Interviewer: What is the starting design, and how does it sit?

Designer: It is a 71-residue minibinder that lays two helices against a TRAF-type domain-containing protein from Oopsacas minuta. Every structure and binding outcome here is computed, not measured.

Interviewer: The target sequence is: MAEKITDSEGGEDLVYIKTEDGSYRGWRVDLLVENLSSKMELKLLLCSSCKGMLRDACFYQEEFMCGVCIPEGVAWQPVKMNREIVSDKMISCPLKKRGCEWSDTVSTVIHHLEECEFFPVQCPLGCVCLEGERKGKVLKLEKRRIPEHQRDSCPLRELVYYI

The starting binder is: DEEEFEEKESEFIRLYVEAEKFSDEYFSEILDIVRTYLKLASGDGGVSEDQLKAYIDLLQFFRREAAAEEQ

Modelled complex:
């Protein structure tokens, strides 16, 4: 049953590693079309702290780390070359299991998620669940299902005629 | 001599990280070197000691060229 929408917070929840304290770190490596396989590739492109793929790559204490993983108050160096290499890696949409077939570079994935038909969004009219366990909670649907919802089932659908 | 190879790999990394500070003119060339190295490292046989030495020498060349232009 893939009809229920999870309480995702947006694109960041889907593409980054999330720590126990709720902060986002490097890119999820399981999204890669081609896995990182060589010792050097892992050394250059994985964060030594969070073990995700480098997000805003920096060089610190002879190691590569995501910018967000660098401790406060220390000297570090941005690494533009590693940022370019990561930006060009091919990844699949994190919503692939819902049916999204999109695949493109890391640099484009956030923009894709803004347009992704499988991304769960709130009803544009602001309706809530009227029944069941989620009664009164915000209704979220995959973007592709919004036209059908607004036409057929949204309790606020008559408001469309006044705009 | 795996320890010597690993030391040269670390030298390669330090050279391109350092060269990035000075090498706006050669950025694209150095980036291509790093990409090529990663491609070879991922292929059958990996990177040989002779290839690694050649890449180190090439990065040292770009570092020297960048330093000369700033003087």
């Amino acid at each position: 049953m893939a009809e229920k929408i999870t309480d995702s917070e947006g694109g960041e929840d889907l593409v980054y590693i999330k720590t126990e304290d709720g902060s986002y770190r490097g890119w999820r490596v399981d999204l890669l079309v081609e896995n990182l396989s060589s010792k050097m590739e892992l050394k250059l492109l994985l964060c030594s702290s969070c073990k995700g793929m480098l997000r805003d790559a920096c060089f610190y204490q002879e190691e590569f780390m995501c910018g967000v993983c660098i401790p406060e108050g220390v000297a570090w160096q941005p690494v533009k070359m590693n940022r370019e290499i990561v930006s060009d890696k091919m990844i699949s949409c994190p919503l692939k299991k819902r049916g999204c077939e999109w695949s493109d570079t890391v640099s484009t994935v956030i923009h894709h998620l803004e347009e992704c038909e499988f991304f769960p969004v709130q009803c544009p009219l602001g309706c809530v669940c009227l029944e069941g366990e989620r009664k009164g909670k915000v209704l979220k649907l995959e973007k592709r299902r919004i036209p059908e919802h607004q036409r057929d089932s949204c309790p606020l659908r008559e408001l469309v005629y006044y705009i | 001599d795996e320890e010597e190879f690993e030391e040269k790999e670390s030298e390669f990394i330090r050279l391109y990280v350092e060269a990035e500070k000075f090498s706006d003119e050669y950025f694209s060339e150095i980036l291509d070197i790093v990409r090529t190295y990663l491609k070879l490292a991922s292929g059958d046989g990996g990177v040989s000691e002779d290839q690694l030495k050649a890449y180190i020498d090439l990065l040292q060349f770009f570092r020297r060229e960048a330093a000369a232009e700033e003087q």

Which parts meet?

Designer: The binder's first helix crosses the target's Phe59 and Phe64 and the loop around Gln77. Its second helix runs along Met81, Glu84 and Ile85. Both reach the target's Met40 and Leu44, and salt bridges flank this largely hydrophobic patch. Each step edits the parent, meaning the best design so far.

Interviewer: What does Leu31Tyr do, in the second helix?

Designer: It is predicted to impair binding severely. Tyrosine keeps leucine's contacts with the target's Met81, Glu84 and Ile85 and adds a hydrogen bond to Asp88, but the binder's Arg35 loses its salt bridge to that aspartate. The larger ring may displace a more valuable partner.

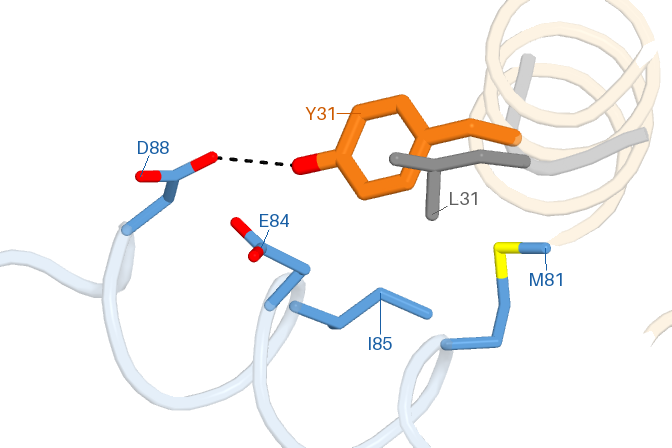
Leu31Tyr beside the target's Met81, Glu84, Ile85 and Asp88, with the old side chain gray, the new one orange and target residues blue. Throughout, dashed lines are the polar contacts of just the one model drawn; the text counts only contacts that most of the models share.

Interviewer: And Ile13Met, in the first helix?

Designer: That is predicted to impair binding. Isoleucine touches the target's Met40, Lys43, Leu44, Phe59 and Phe64, while methionine misses Lys43 and Phe59. A branched side chain seems to fill this space better.

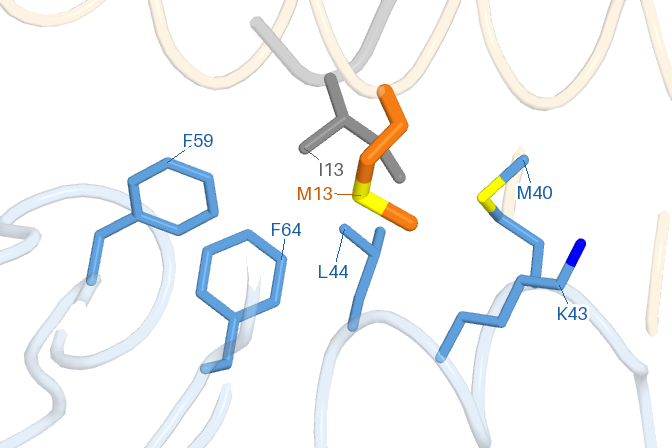
Ile13Met with the target's Met40, Lys43, Leu44, Phe59 and Phe64.

Interviewer: How does Tyr37Ala fare?

Designer: The prediction is impaired binding. The tyrosine, in the second helix, rests against the target's Met40. Alanine makes no lasting contact, presumably leaving that greasy side chain less covered.

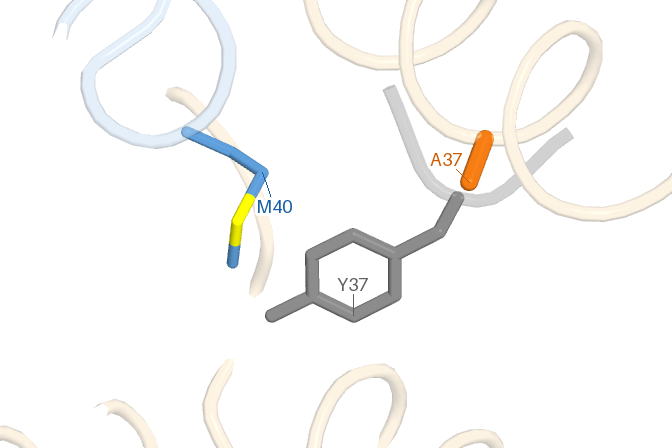
Tyr37Ala with the target's Met40.

Interviewer: What about Glu20Val, in the first helix?

Designer: It is also predicted to impair binding. Glutamate hydrogen-bonds to the target's backbone at Lys80 and Met81. Valine touches Val79 and Met81 but has no polar group for those bonds, a likely cause. Elsewhere, the binder's Arg35 gains a salt bridge to the target's Glu84, while Ile13 and Leu38 lose hydrophobic contacts.

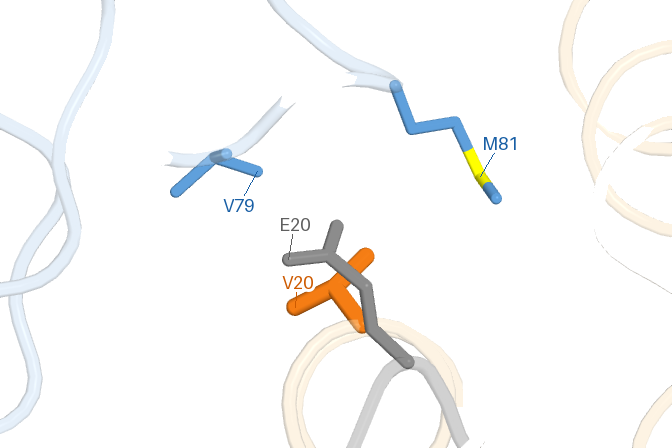
Glu20Val with the target's Val79 and Met81, the old binder overlaid on the new pose.

Interviewer: And Phe27Met, in the second helix?

Designer: Predicted binding is impaired. The ring spans the target's Lys80, Met81 and Glu84, and methionine misses Glu84. A broad, flat face probably covers this stretch better.

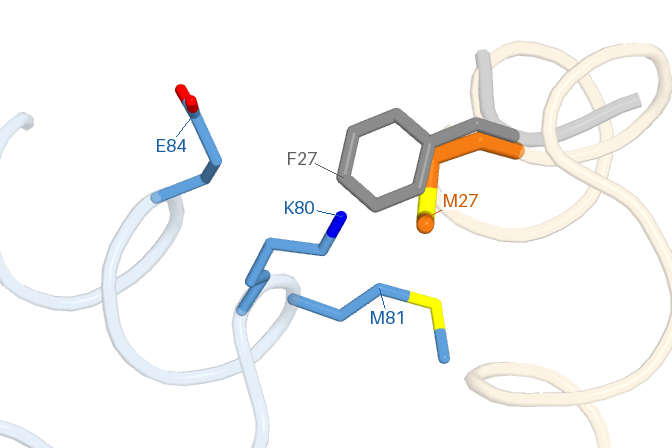
Phe27Met with the target's Lys80, Met81 and Glu84.

Interviewer: What happens with Leu38Asp?

Designer: It is predicted to impair binding greatly. This second-helix leucine nestles among the target's Met40, Glu41, Leu44 and Ile85. With aspartate, the model cannot place the binder reliably. A negative charge among hydrophobic residues and beside a glutamate is plausibly costly.

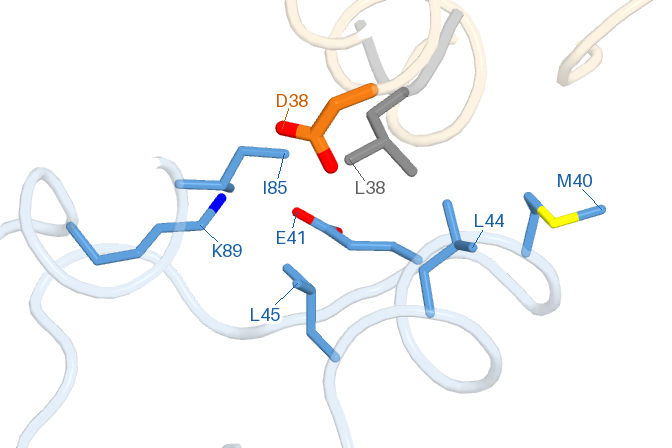
Leu38Asp with the target's Met40, Glu41, Leu44, Leu45, Ile85 and Lys89.

Interviewer: And Glu6Lys, early in the first helix?

Designer: The reversal is predicted to impair binding. Glutamate forms a salt bridge with the target's Lys39, whereas lysine only grazes it, as might be expected of like charges.

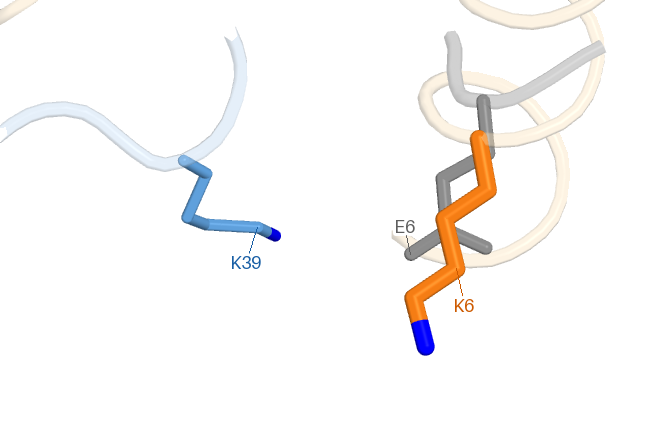
Glu6Lys with the target's Lys39.

Interviewer: How about Leu31Val?

Designer: Binding is predicted to be impaired. Valine keeps the target's Met81 and Glu84 but no longer reaches Ile85, and neither does the binder's Leu38. The target's Met81 also trades contact with the binder's Glu20 for Ala19. Taken with the tyrosine result, this suggests leucine is a good size here.

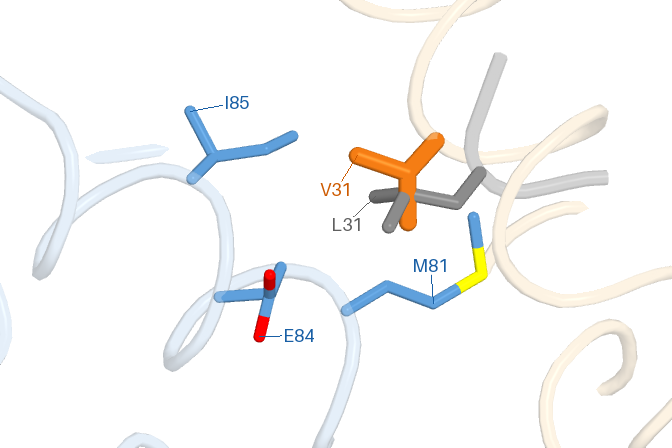
Leu31Val with the target's Met81, Glu84 and Ile85.

Interviewer: What does Leu38Phe do?

Designer: It is predicted to impair binding, though less than aspartate. The ring gains the target's Leu45 but gives up Met40. Farther off, the binder's Glu6 loses its salt bridge and Glu20 its hold on the target's Met81. The extra bulk may shift the whole binder.

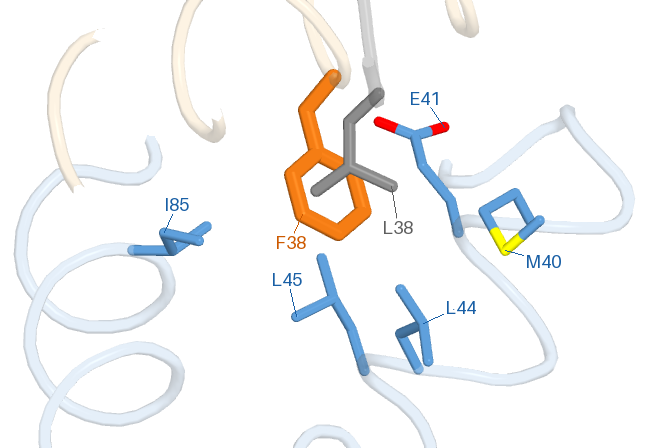
Leu38Phe with the target's Met40, Glu41, Leu44, Leu45 and Ile85.

Interviewer: And Glu9Asp, in the first helix?

Designer: Even this conservative edit is predicted to impair binding. Both acids touch the target's Met40, and the target's Met81 again exchanges the binder's Glu20 for Ala19. These contacts offer no clear explanation.

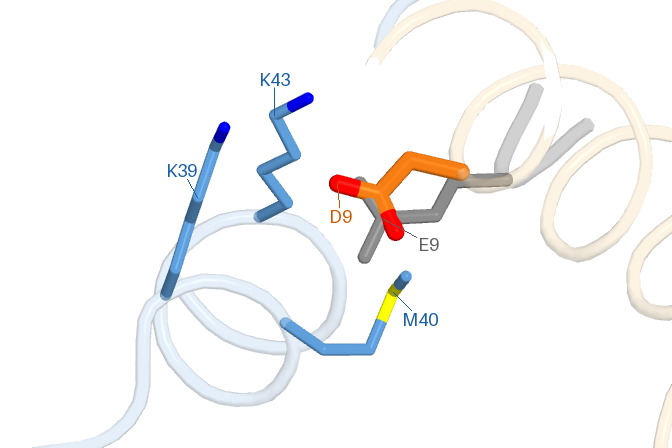
Glu9Asp with the target's Lys39, Met40 and Lys43.

Interviewer: What about Ala41Thr, in the second helix?

Designer: Impaired binding is the prediction. Alanine only brushes the target's Ser38 and Met40, while threonine hydrogen-bonds to the first and leans on the second. Those gains don't explain the result, though threonine's poorer fit to helices might contribute.

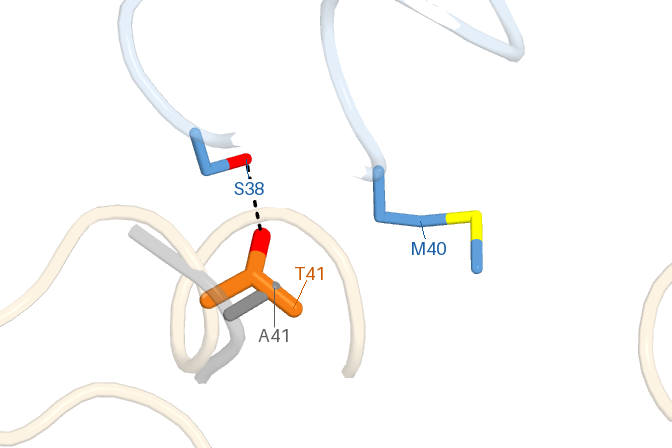
Ala41Thr with the target's Ser38 and Met40.

Interviewer: How does Leu38Gln turn out?

Designer: It is predicted to impair binding sharply, leaving no dependable pose. Glutamine is neutral, so charge alone cannot account for the trouble at this position. The pocket by the target's Leu44 and Ile85 appears to need a nonpolar occupant of about leucine's size.

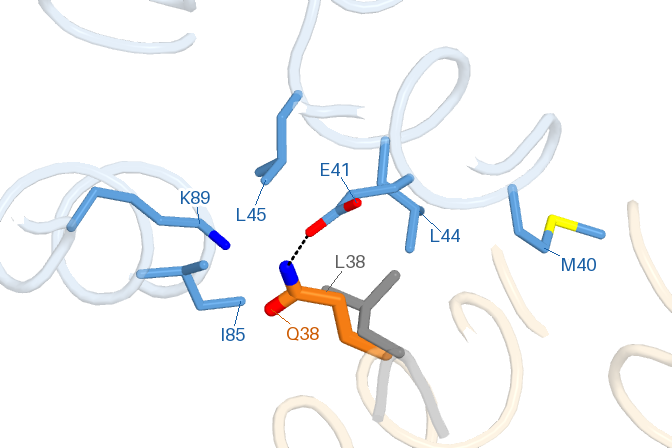
Leu38Gln with the target's Met40, Glu41, Leu44, Leu45, Ile85 and Lys89.

Interviewer: And Glu20Met?

Designer: That edit is predicted to impair binding. Like valine, methionine touches the target's Val79 and Met81 but forfeits the backbone hydrogen bonds. Length evidently cannot replace the carboxylate.

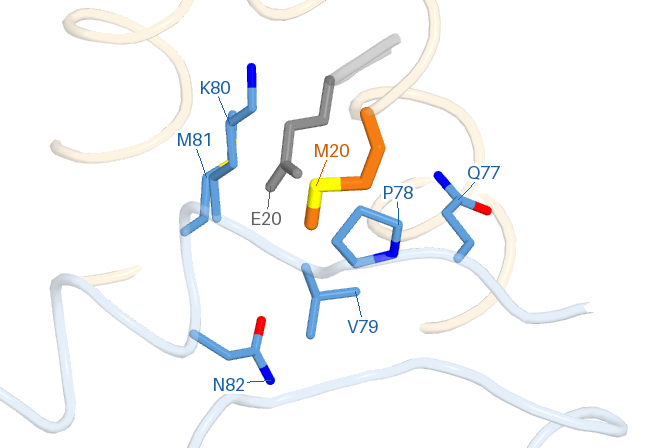
Glu20Met with the target's residues from Gln77 to Asn82.

Interviewer: What does Ser42Arg do, in the second helix?

Designer: It is predicted to improve binding, and this design becomes the parent. Serine offers a hydrogen bond to the target's Glu41. Arginine forms salt bridges with Glu41 and Glu34, and hydrogen-bonds to Ser37 and the backbone of Asn35. Its reach into this acidic edge apparently outweighs the like charge of the target's nearby Lys89.

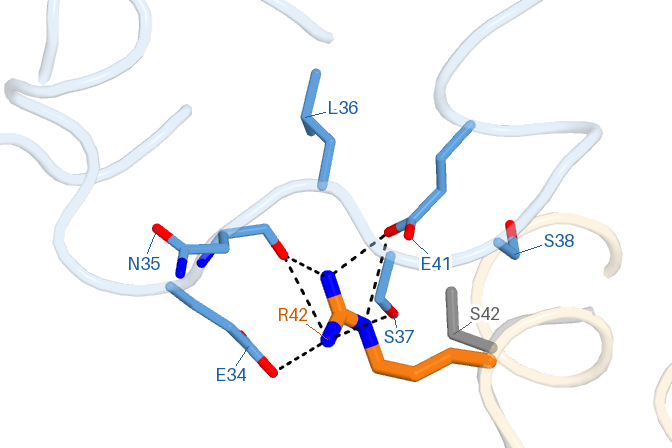
Ser42Arg with the target's Glu34, Asn35, Leu36, Ser37, Ser38 and Glu41.

Interviewer: On that parent, what about Glu9Ile?

Designer: It is predicted to impair binding heavily. Glutamate lies against the target's Met40, but isoleucine yields no trustworthy pose, so the cause is uncertain. Since aspartate also falls short, both length and charge may matter near the target's Lys39.

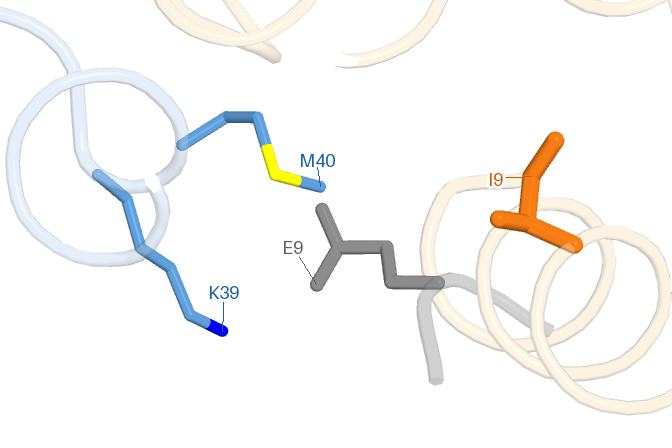
Glu9Ile with the target's Lys39 and Met40, the variant overlaid on the earlier design's pose.

Interviewer: And Phe22Glu, in the first helix?

Designer: Binding is predicted to improve, so the edit joins Arg42 in the parent. Neither side chain keeps contact with the target, although the binder's Val17 now sits against the target's Gln77. Any benefit is presumably indirect, and the contacts leave it largely unexplained.

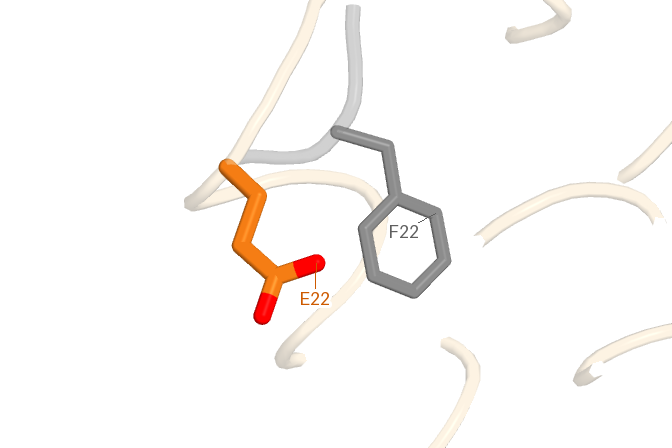
Phe22Glu, the old binder overlaid on the new pose, with no target residue near enough to draw.

Interviewer: How does Glu20Ala fare?

Designer: It is predicted to impair binding badly. Alanine touches only the target's Met81, without glutamate's backbone bonds. The first helix seems to resettle: it gains contacts with the target's Met40 and Phe64, but loses Phe59, the salt bridge to Glu62 and the hydrogen bond to Gln77.

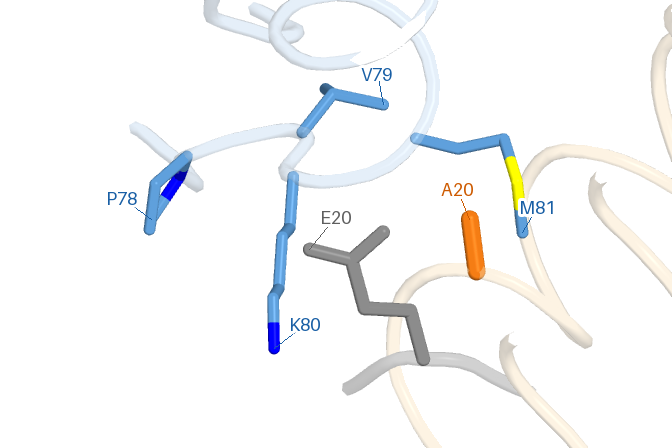
Glu20Ala with the target's Pro78, Val79, Lys80 and Met81.

Interviewer: And Glu20Phe?

Designer: A large impairment of binding is predicted. The ring likewise touches only the target's Met81. The helix makes the same gains as with alanine, while the binder's Ile13 loses the target's Leu44 and Phe59, and Arg14 loses its salt bridge. Every replacement tried for Glu20, small or large, lacks the backbone hydrogen bonds, which points to them as an anchor.

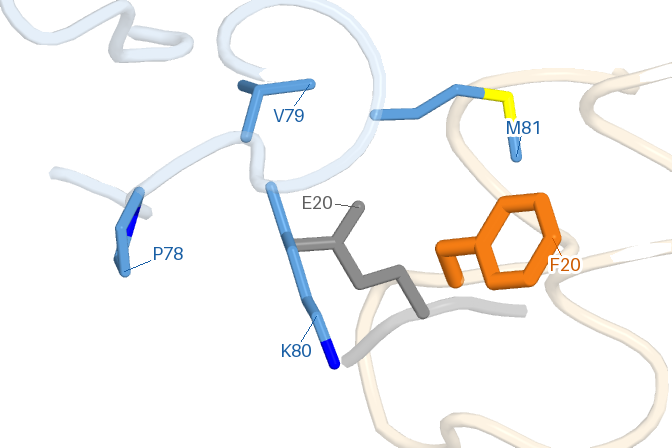
Glu20Phe with the target's Pro78, Val79, Lys80 and Met81.

Interviewer: Which design comes out best overall?

Designer: The one carrying Ser42Arg and Phe22Glu. It is predicted to bind far better than the start, with a confidently modelled interface.

Its sequence is: DEEEFEEKESEFIRLYVEAEKESDEYFSEILDIVRTYLKLARGDGGVSEDQLKAYIDLLQFFRREAAAEEQ

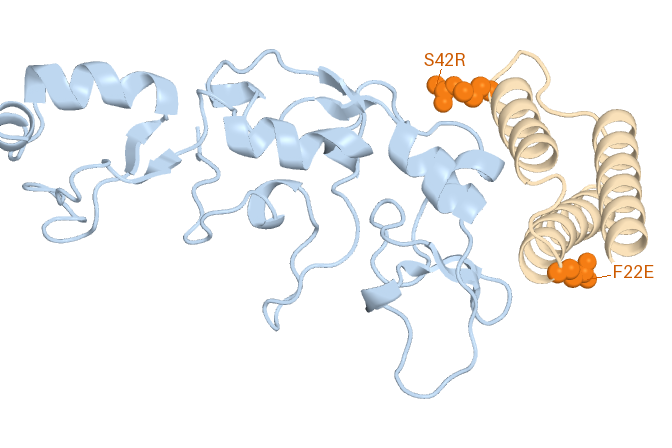
The final complex, with the target pale blue, the binder pale orange and the side chains changed by Ser42Arg and Phe22Glu as orange spheres.

Interviewer: What does this target want from a binder?

Designer: The predictions favor closely fitted hydrophobic side chains over the target's Met40, Leu44, Phe59, Phe64, Met81 and Ile85. On the binder, that means branched Ile13, leucines at 31 and 38, and rings at 27 and 37.

Around that core, they favor binder Glu20 for the target's backbone at Lys80 and Met81, Glu6 opposite Lys39, and Arg42 reaching Glu34 and Glu41. Glutamate is also preferred at binder positions 9 and 22, and alanine at 41, for less clear reasons.

They argue against polar residues at binder position 38, nonpolar ones at 20, a positive charge at 6, and resizing the leucines. An added contact is no guarantee of better predicted binding, especially when it costs an existing one.